# Side-chain substitutions in a nanobody against a DUF402 protein

The surface this nanobody covers, on a DUF402 domain-containing protein from Actinomycetes, combines aromatic side chains on beta strands with neighbouring loops and several acidic residues. All structures and binding outcomes here are computed, not measured.

Target sequence: MTRWFRTYWDEEDIWFYFEVDADGWVNRQVELRGPDGIPIVAASLTEWQQAQAAGRLSQYEATYGLTAESPVQEWDGYEPHALTAAEFEDVWNRARRHLRSNH

Starting nanobody: QVQLQESGGGLVQAGGSLRLSCAKSGRDSIIREMGWFRQAPGKEREFVAAITLFGGPTNYADSVKGRFTILRDKGMNTAYLQMNSLEPEDTAVYYCAASRRLFALDGSYDFWGQGTQVTVSS

Computed backbone of the complex, before any changes:
């Protein structure tokens, strides 16, 4: 079952938002920095794989960043806060618009 | 630009301990993983250990498991390598490396330090 959560890194003032599949892999990731929540990452594993296959990986990563590259069950040391799919989708869409415009 | 500076290397007797430090300066890029590599004379650079932002499983080379421990501060501004039960085979230049990726795959480290010498005498 797909699930969504966010977690906070207070030293750098970054909120991480994750969409995670049933096997624990991150499908989409958003990172918002600072009090204004400025997007710095809004990346999809599927898009990353497509960009790699098309030879455009460097451009993709420069624009949208990367997803975490291990299953979340291997993580610790963080405080997850559950989200609904709609909450995640709203954050994703806003972050994608921002990064496309400011790329 | 992110810059990495290692310290804490030196000469130590076999069975001894050293603690290496790697200080990050510059804030152009957000670092989500730090690691240690080493290179002995005449050999290829090899992976030693890595640590990520969310704590997750730390990766260690088989040759150092149980003897070395990688640590970091919460801001990922400093990484440490605690080296215990040192052996002459641990003699090498130790390099700090840093990645913008969360749990970087296969040598995707973006920034590298200049290295610090560790010499283990018998």

Numbering is sequential along each chain, with no antibody scheme. Each variant is built on and compared with the template, meaning the best design so far.

## Tyrosine in place of Phe54, methionine in place of Phe103

This variant's predicted grip on the target loosens. In the template, CDR2's Phe54 nestles among target Thr7, Phe16, Phe18, Trp75 and Tyr78, while CDR3's Phe103 meets target Ser70 and Trp75. The variant cannot be placed reliably, so the added hydroxyl, the lost ring or both could be responsible.

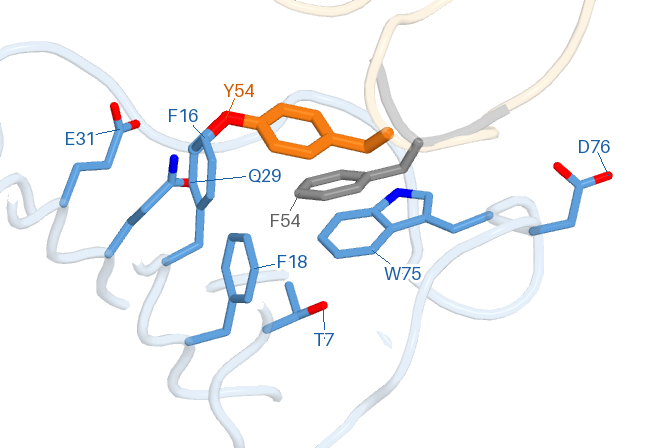
Tyrosine in place of Phe54 near target Phe16, Phe18 and Trp75, with the old side chain gray, the new orange and target residues blue. Here and below, any dashes link polar atoms that lie close in one sampled model; the text follows the consensus of the predictions, so the two can differ.

## Leucine in place of Phe54, proline in place of Phe103

These substitutions may render the binder less potent than the template, according to the prediction. Both aromatic rings go, and proline also constrains the CDR3 backbone. No dependable pose emerges to show which matters more.

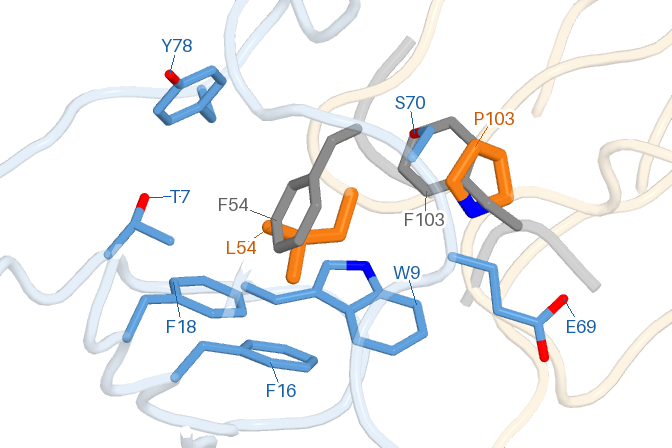
Leucine in place of Phe54 and proline in place of Phe103, with target Trp9, Phe16 and Ser70.

## Tyrosine in place of Leu105

This change seems to do nothing for predicted binding. Leu105, in CDR3, has no stable partner, whereas tyrosine reaches target Ser70, and binder Phe54 gains a backbone hydrogen bond to target Gly77. The added contacts bring no evident benefit, so leucine stays.

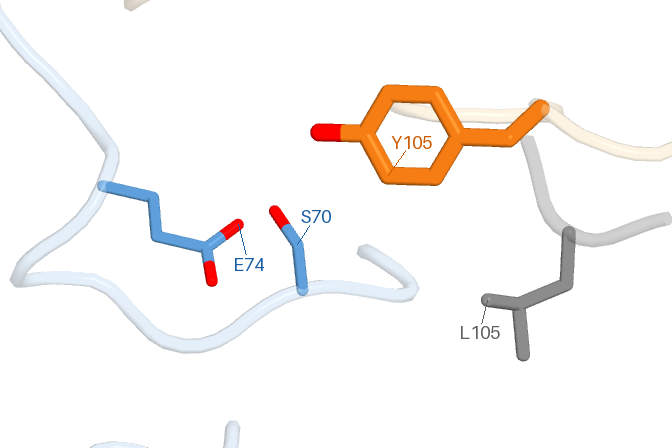
Tyrosine in place of Leu105 near target Ser70 and Glu74, with the old binder laid onto the new pose.

## Glutamate in place of Leu53, glycine in place of Phe54

The modelled grip loosens, and the variant's position becomes uncertain. Binder Leu53 ordinarily rests against target Trp9 and Phe16. Bringing a charge to that aromatic patch while deleting the adjacent binder ring probably sacrifices hydrophobic packing, though the effects cannot be separated.

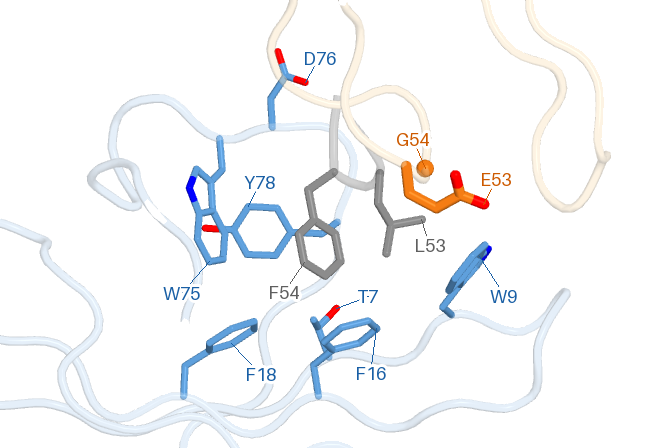
Glutamate in place of Leu53 and glycine in place of Phe54, laid onto the earlier pose beside target Trp9, Phe16 and Phe18.

## Valine in place of Ile31, histidine in place of Arg32

This CDR1 pair is predicted to make the binder less potent. Ile31 only grazes target Trp9, but Arg32 forms a salt bridge with target Glu31. Histidine, shorter and mostly neutral, would struggle to keep that bridge, although without a trustworthy pose or a single substitution this remains an inference.

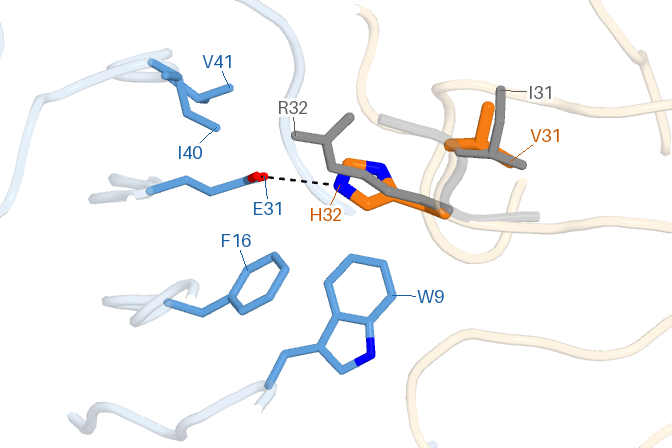
Valine in place of Ile31 and histidine in place of Arg32, with target Trp9 and Glu31.

## Arginine in place of Ile30

The substitution seems to hurt predicted binding. Ile30 of CDR1 lies against target Trp9, Ile14 and Arg33. The variant has no reliable placement, but a positive charge plausibly fits badly beside hydrophobic groups and another arginine.

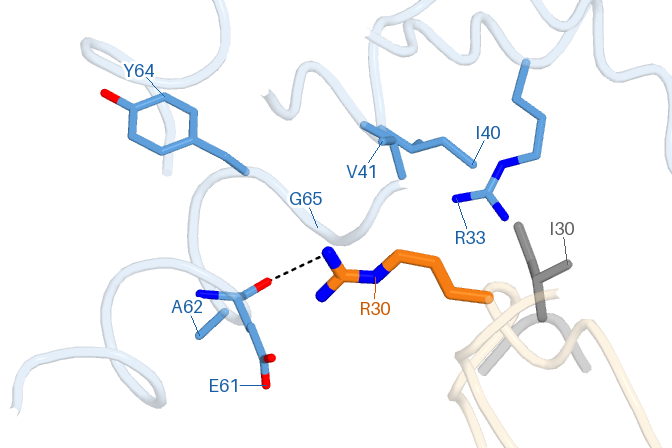
Arginine in place of Ile30, with target Arg33, Ile40 and Glu61.

## Threonine in place of Gly55, serine in place of Pro57

The predicted grip tightens greatly. Before, Gly55 only brushes target Asp76 and Pro57 leans on target Glu74. Now both new CDR2 residues hydrogen-bond to the backbone of target Asp76, Ser57 also bonds to its side chain, and Thr55 lies along target Asp76, Gly77 and Tyr78.

Small hydroxyl side chains appear to suit this loop's exposed polar groups, outweighing losses such as binder Phe54's contact with target Phe18. Neither substitution can take sole credit, and both enter the template.

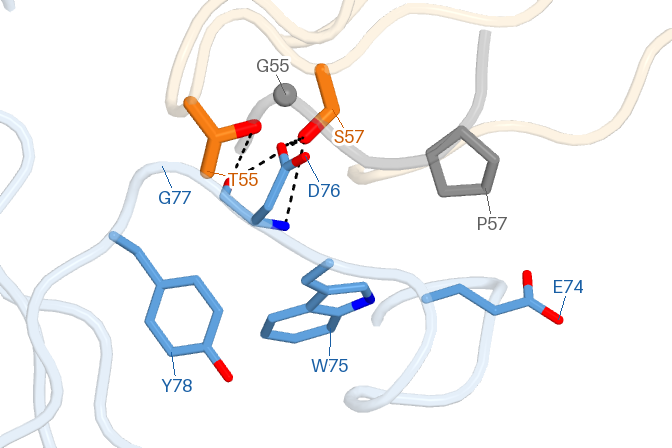
Threonine in place of Gly55 and serine in place of Pro57, beside target Glu74 through Tyr78.

## Phenylalanine in place of Thr55

Phenylalanine here is expected to render the binder far less potent. The ring reaches target Thr7, Phe18, Trp75 and Tyr78, but threonine's hydrogen bond to target Asp76 disappears, as does one from binder Ser57. Aromatic bulk apparently cannot replace that polar fit.

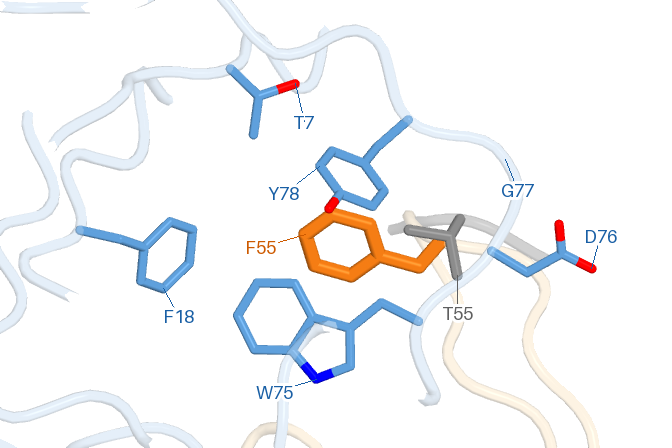
Phenylalanine in place of Thr55, with target Phe18, Trp75, Asp76 and Tyr78.

## Tyrosine in place of Leu102

This CDR3 change seems to hurt in the prediction. Leucine sits against target Phe16, Phe18 and Ala68, with a backbone hydrogen bond to target Glu69. Tyrosine keeps the Ala68 contact but trades the rest for packing against target Leu66 and Thr67 and hydrogen bonds to target Gln29 and Glu31. These probably fail to repay the lost hydrophobic fit and backbone pairing.

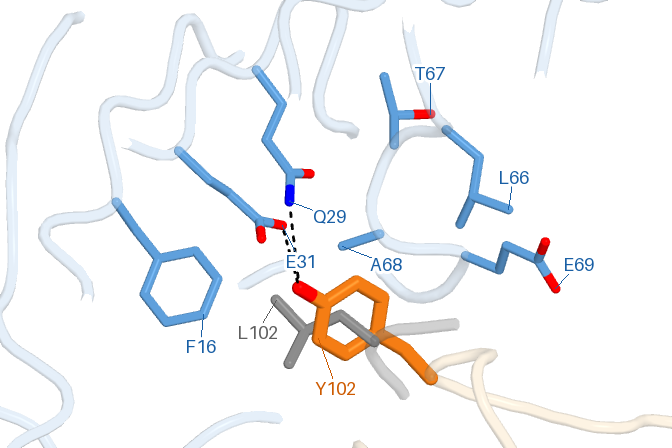
Tyrosine in place of Leu102, with target Phe16, Gln29, Glu31 and Ala68.

## Alanine in place of Glu33

The computed grip tightens, and alanine joins the template. Neither residue at this CDR1 position touches the target consistently, so direct contacts do not explain the gain. Elsewhere, binder Arg101 gains a hydrogen bond to the backbone of target Thr67, and target Glu11 exchanges a bond with binder Gly75 for contact with binder Lys74. Removing negative charge may ease the approach to an acidic surface.

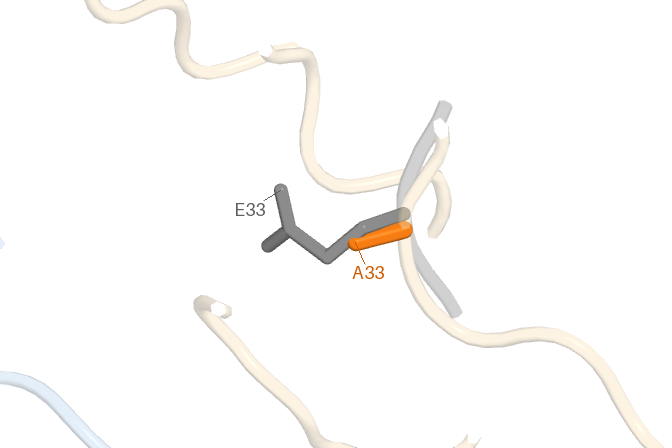
Alanine in place of Glu33, with no target residue close enough to draw.

## Aspartate in place of Phe54

Aspartate is predicted to leave the binder much less potent. In the current template, Phe54 touches target Thr7, Tyr8, Trp9, Phe16 and Tyr78; aspartate retains only Trp9 and Phe16. A likely cost is stripping water from a carboxylate against aromatic rings, with no compensating charge.

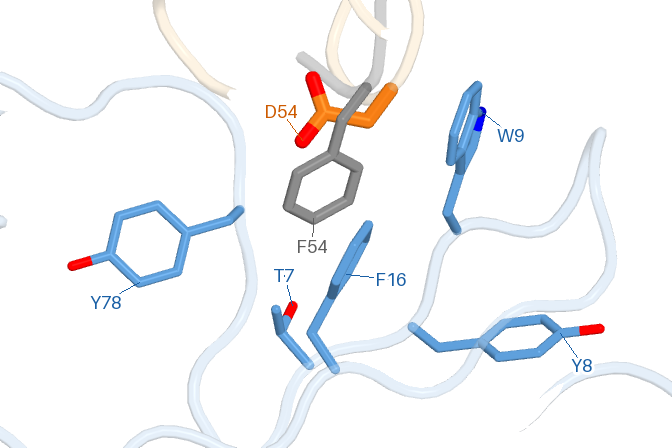
Aspartate in place of Phe54, with target Trp9, Phe16 and Tyr78.

## Lysines in place of Phe54 and Ser57

The pair seems to hurt modelled binding badly. Lys54 lies against target Thr7, Trp9 and Phe16 and bonds to the backbone of target Tyr8, but brings charge to the aromatic patch. Lys57 touches target Glu74 and gives up serine's hydrogen bonds to target Asp76. Either could drive the loss.

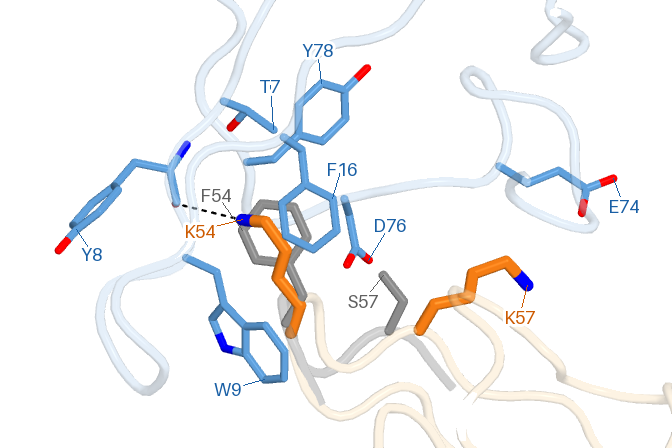
Lysines in place of Phe54 and Ser57, with target Tyr8, Trp9, Glu74 and Asp76.

## Proline in place of Phe54

The predicted grip tightens, and this variant becomes the template. Of phenylalanine's partners, proline keeps only target Trp9 and Phe16, just as aspartate does, which suggests that nonpolar character matters more here than reach. Its ring may also steady CDR2. Meanwhile, binder Gly75 and Phe103 gain backbone hydrogen bonds to target Glu11 and Ser70, respectively, although some packing elsewhere is lost.

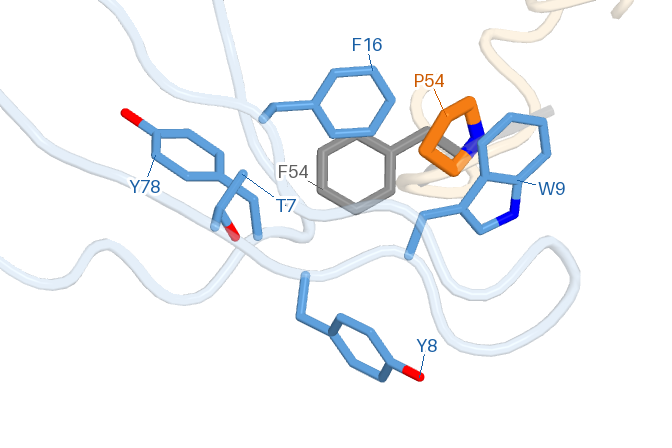
Proline in place of Phe54, with target Trp9, Phe16 and Tyr78.

## Valine in place of Phe103

Valine may render the binder far less potent, as computed. Phenylalanine spans target Ser70 and Trp75 and bonds to Ser70 through its backbone, while valine touches only target Glu69. Binder Arg100 also loses target Glu61 and Leu66, with binder Arg101 taking over the Glu61 salt bridge. The short, branched side chain probably changes how CDR3 is seated.

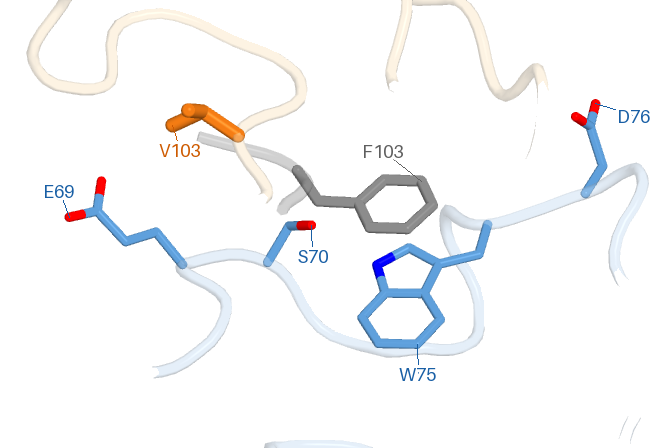
Valine in place of Phe103, with target Glu69, Ser70 and Trp75.

## Histidine in place of Leu102

This substitution seems to hurt predicted binding severely. Histidine contacts only target Leu66, abandoning target Phe16, Phe18 and Ala68 and the backbone bond to target Glu69. As with tyrosine, a flat ring bearing polar atoms appears ill suited to leucine's hydrophobic site.

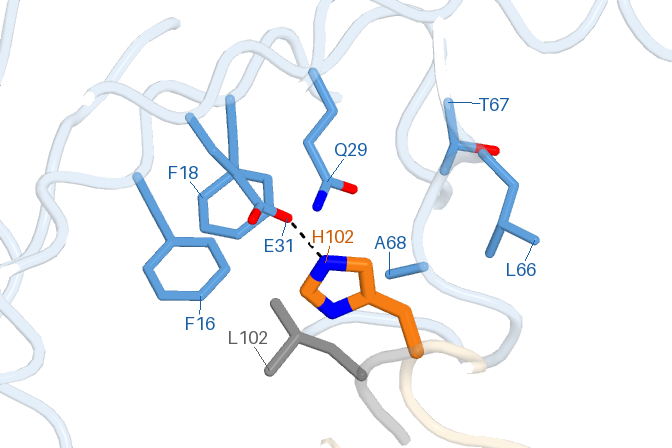
Histidine in place of Leu102, with target Phe16, Phe18, Leu66 and Ala68.

## Asparagine in place of Gly56

The modelled grip neither tightens nor loosens, so glycine stays. Although its CDR2 neighbours engage the target, neither residue at this position makes a lasting contact, which probably explains the tolerance.

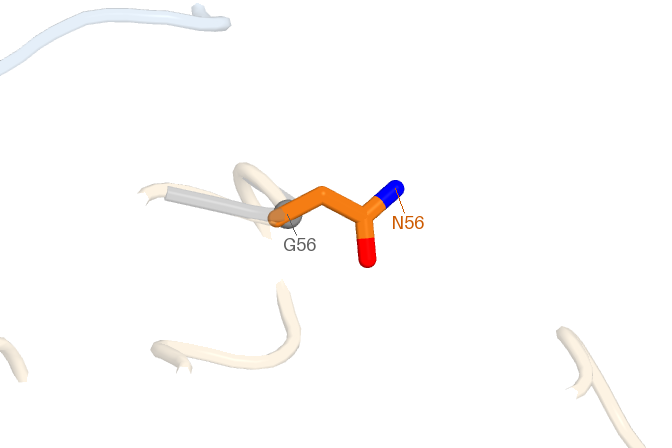
Asparagine in place of Gly56, with no target residue near enough to show.

## Glycine in place of Asp110

Glycine is expected to leave the binder about equally potent, and the template is kept. This CDR3 position has no persistent target partner before or after. Removing an acidic residue is evidently no automatic gain.

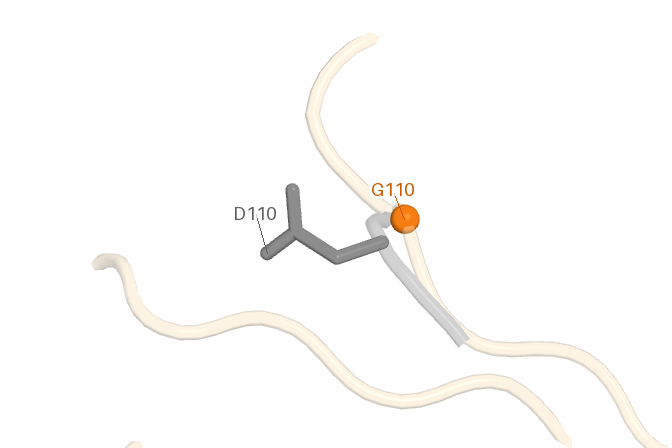
Glycine in place of Asp110, with no target residue within drawing range.

## What this target wants from a binder

The best design has alanine in place of Glu33, proline in place of Phe54, threonine in place of Gly55 and serine in place of Pro57. It is predicted to bind far better than the start, with a confidently modelled interface.

Final nanobody: QVQLQESGGGLVQAGGSLRLSCAKSGRDSIIRAMGWFRQAPGKEREFVAAITLPTGSTNYADSVKGRFTILRDKGMNTAYLQMNSLEPEDTAVYYCAASRRLFALDGSYDFWGQGTQVTVSS

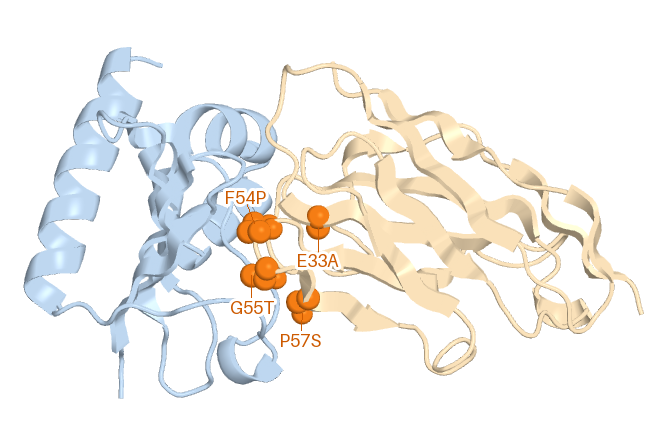
The final complex, with the target pale blue, the binder pale orange and side chains that differ from the start as orange spheres.

The predictions favor nonpolar side chains over the target's strands: binder Ile30, Leu53 and Pro54 around target Trp9, and binder Leu102 against target Phe16 and Phe18. Along the target's loops, they favor the aromatic reach of binder Phe103 to Ser70 and Trp75, and the binder's small hydroxyl pair, Thr55 and Ser57, beside Asp76 and Gly77.

Positive charge is favored where it has an acidic partner. In the final model, binder Arg32, Arg72, Arg100 and Arg101 pair with target Glu31, Glu11, Glu61 and Glu69, respectively, though none is tested alone. At binder position 33, alanine is preferred to glutamate.

The predictions argue against giving the binder arginine at 30, charge at 54, a bulky ring at 55, polar aromatics at 102 or valine at 103. New contacts tend not to pay when they displace hydrophobic anchors or established hydrogen bonds.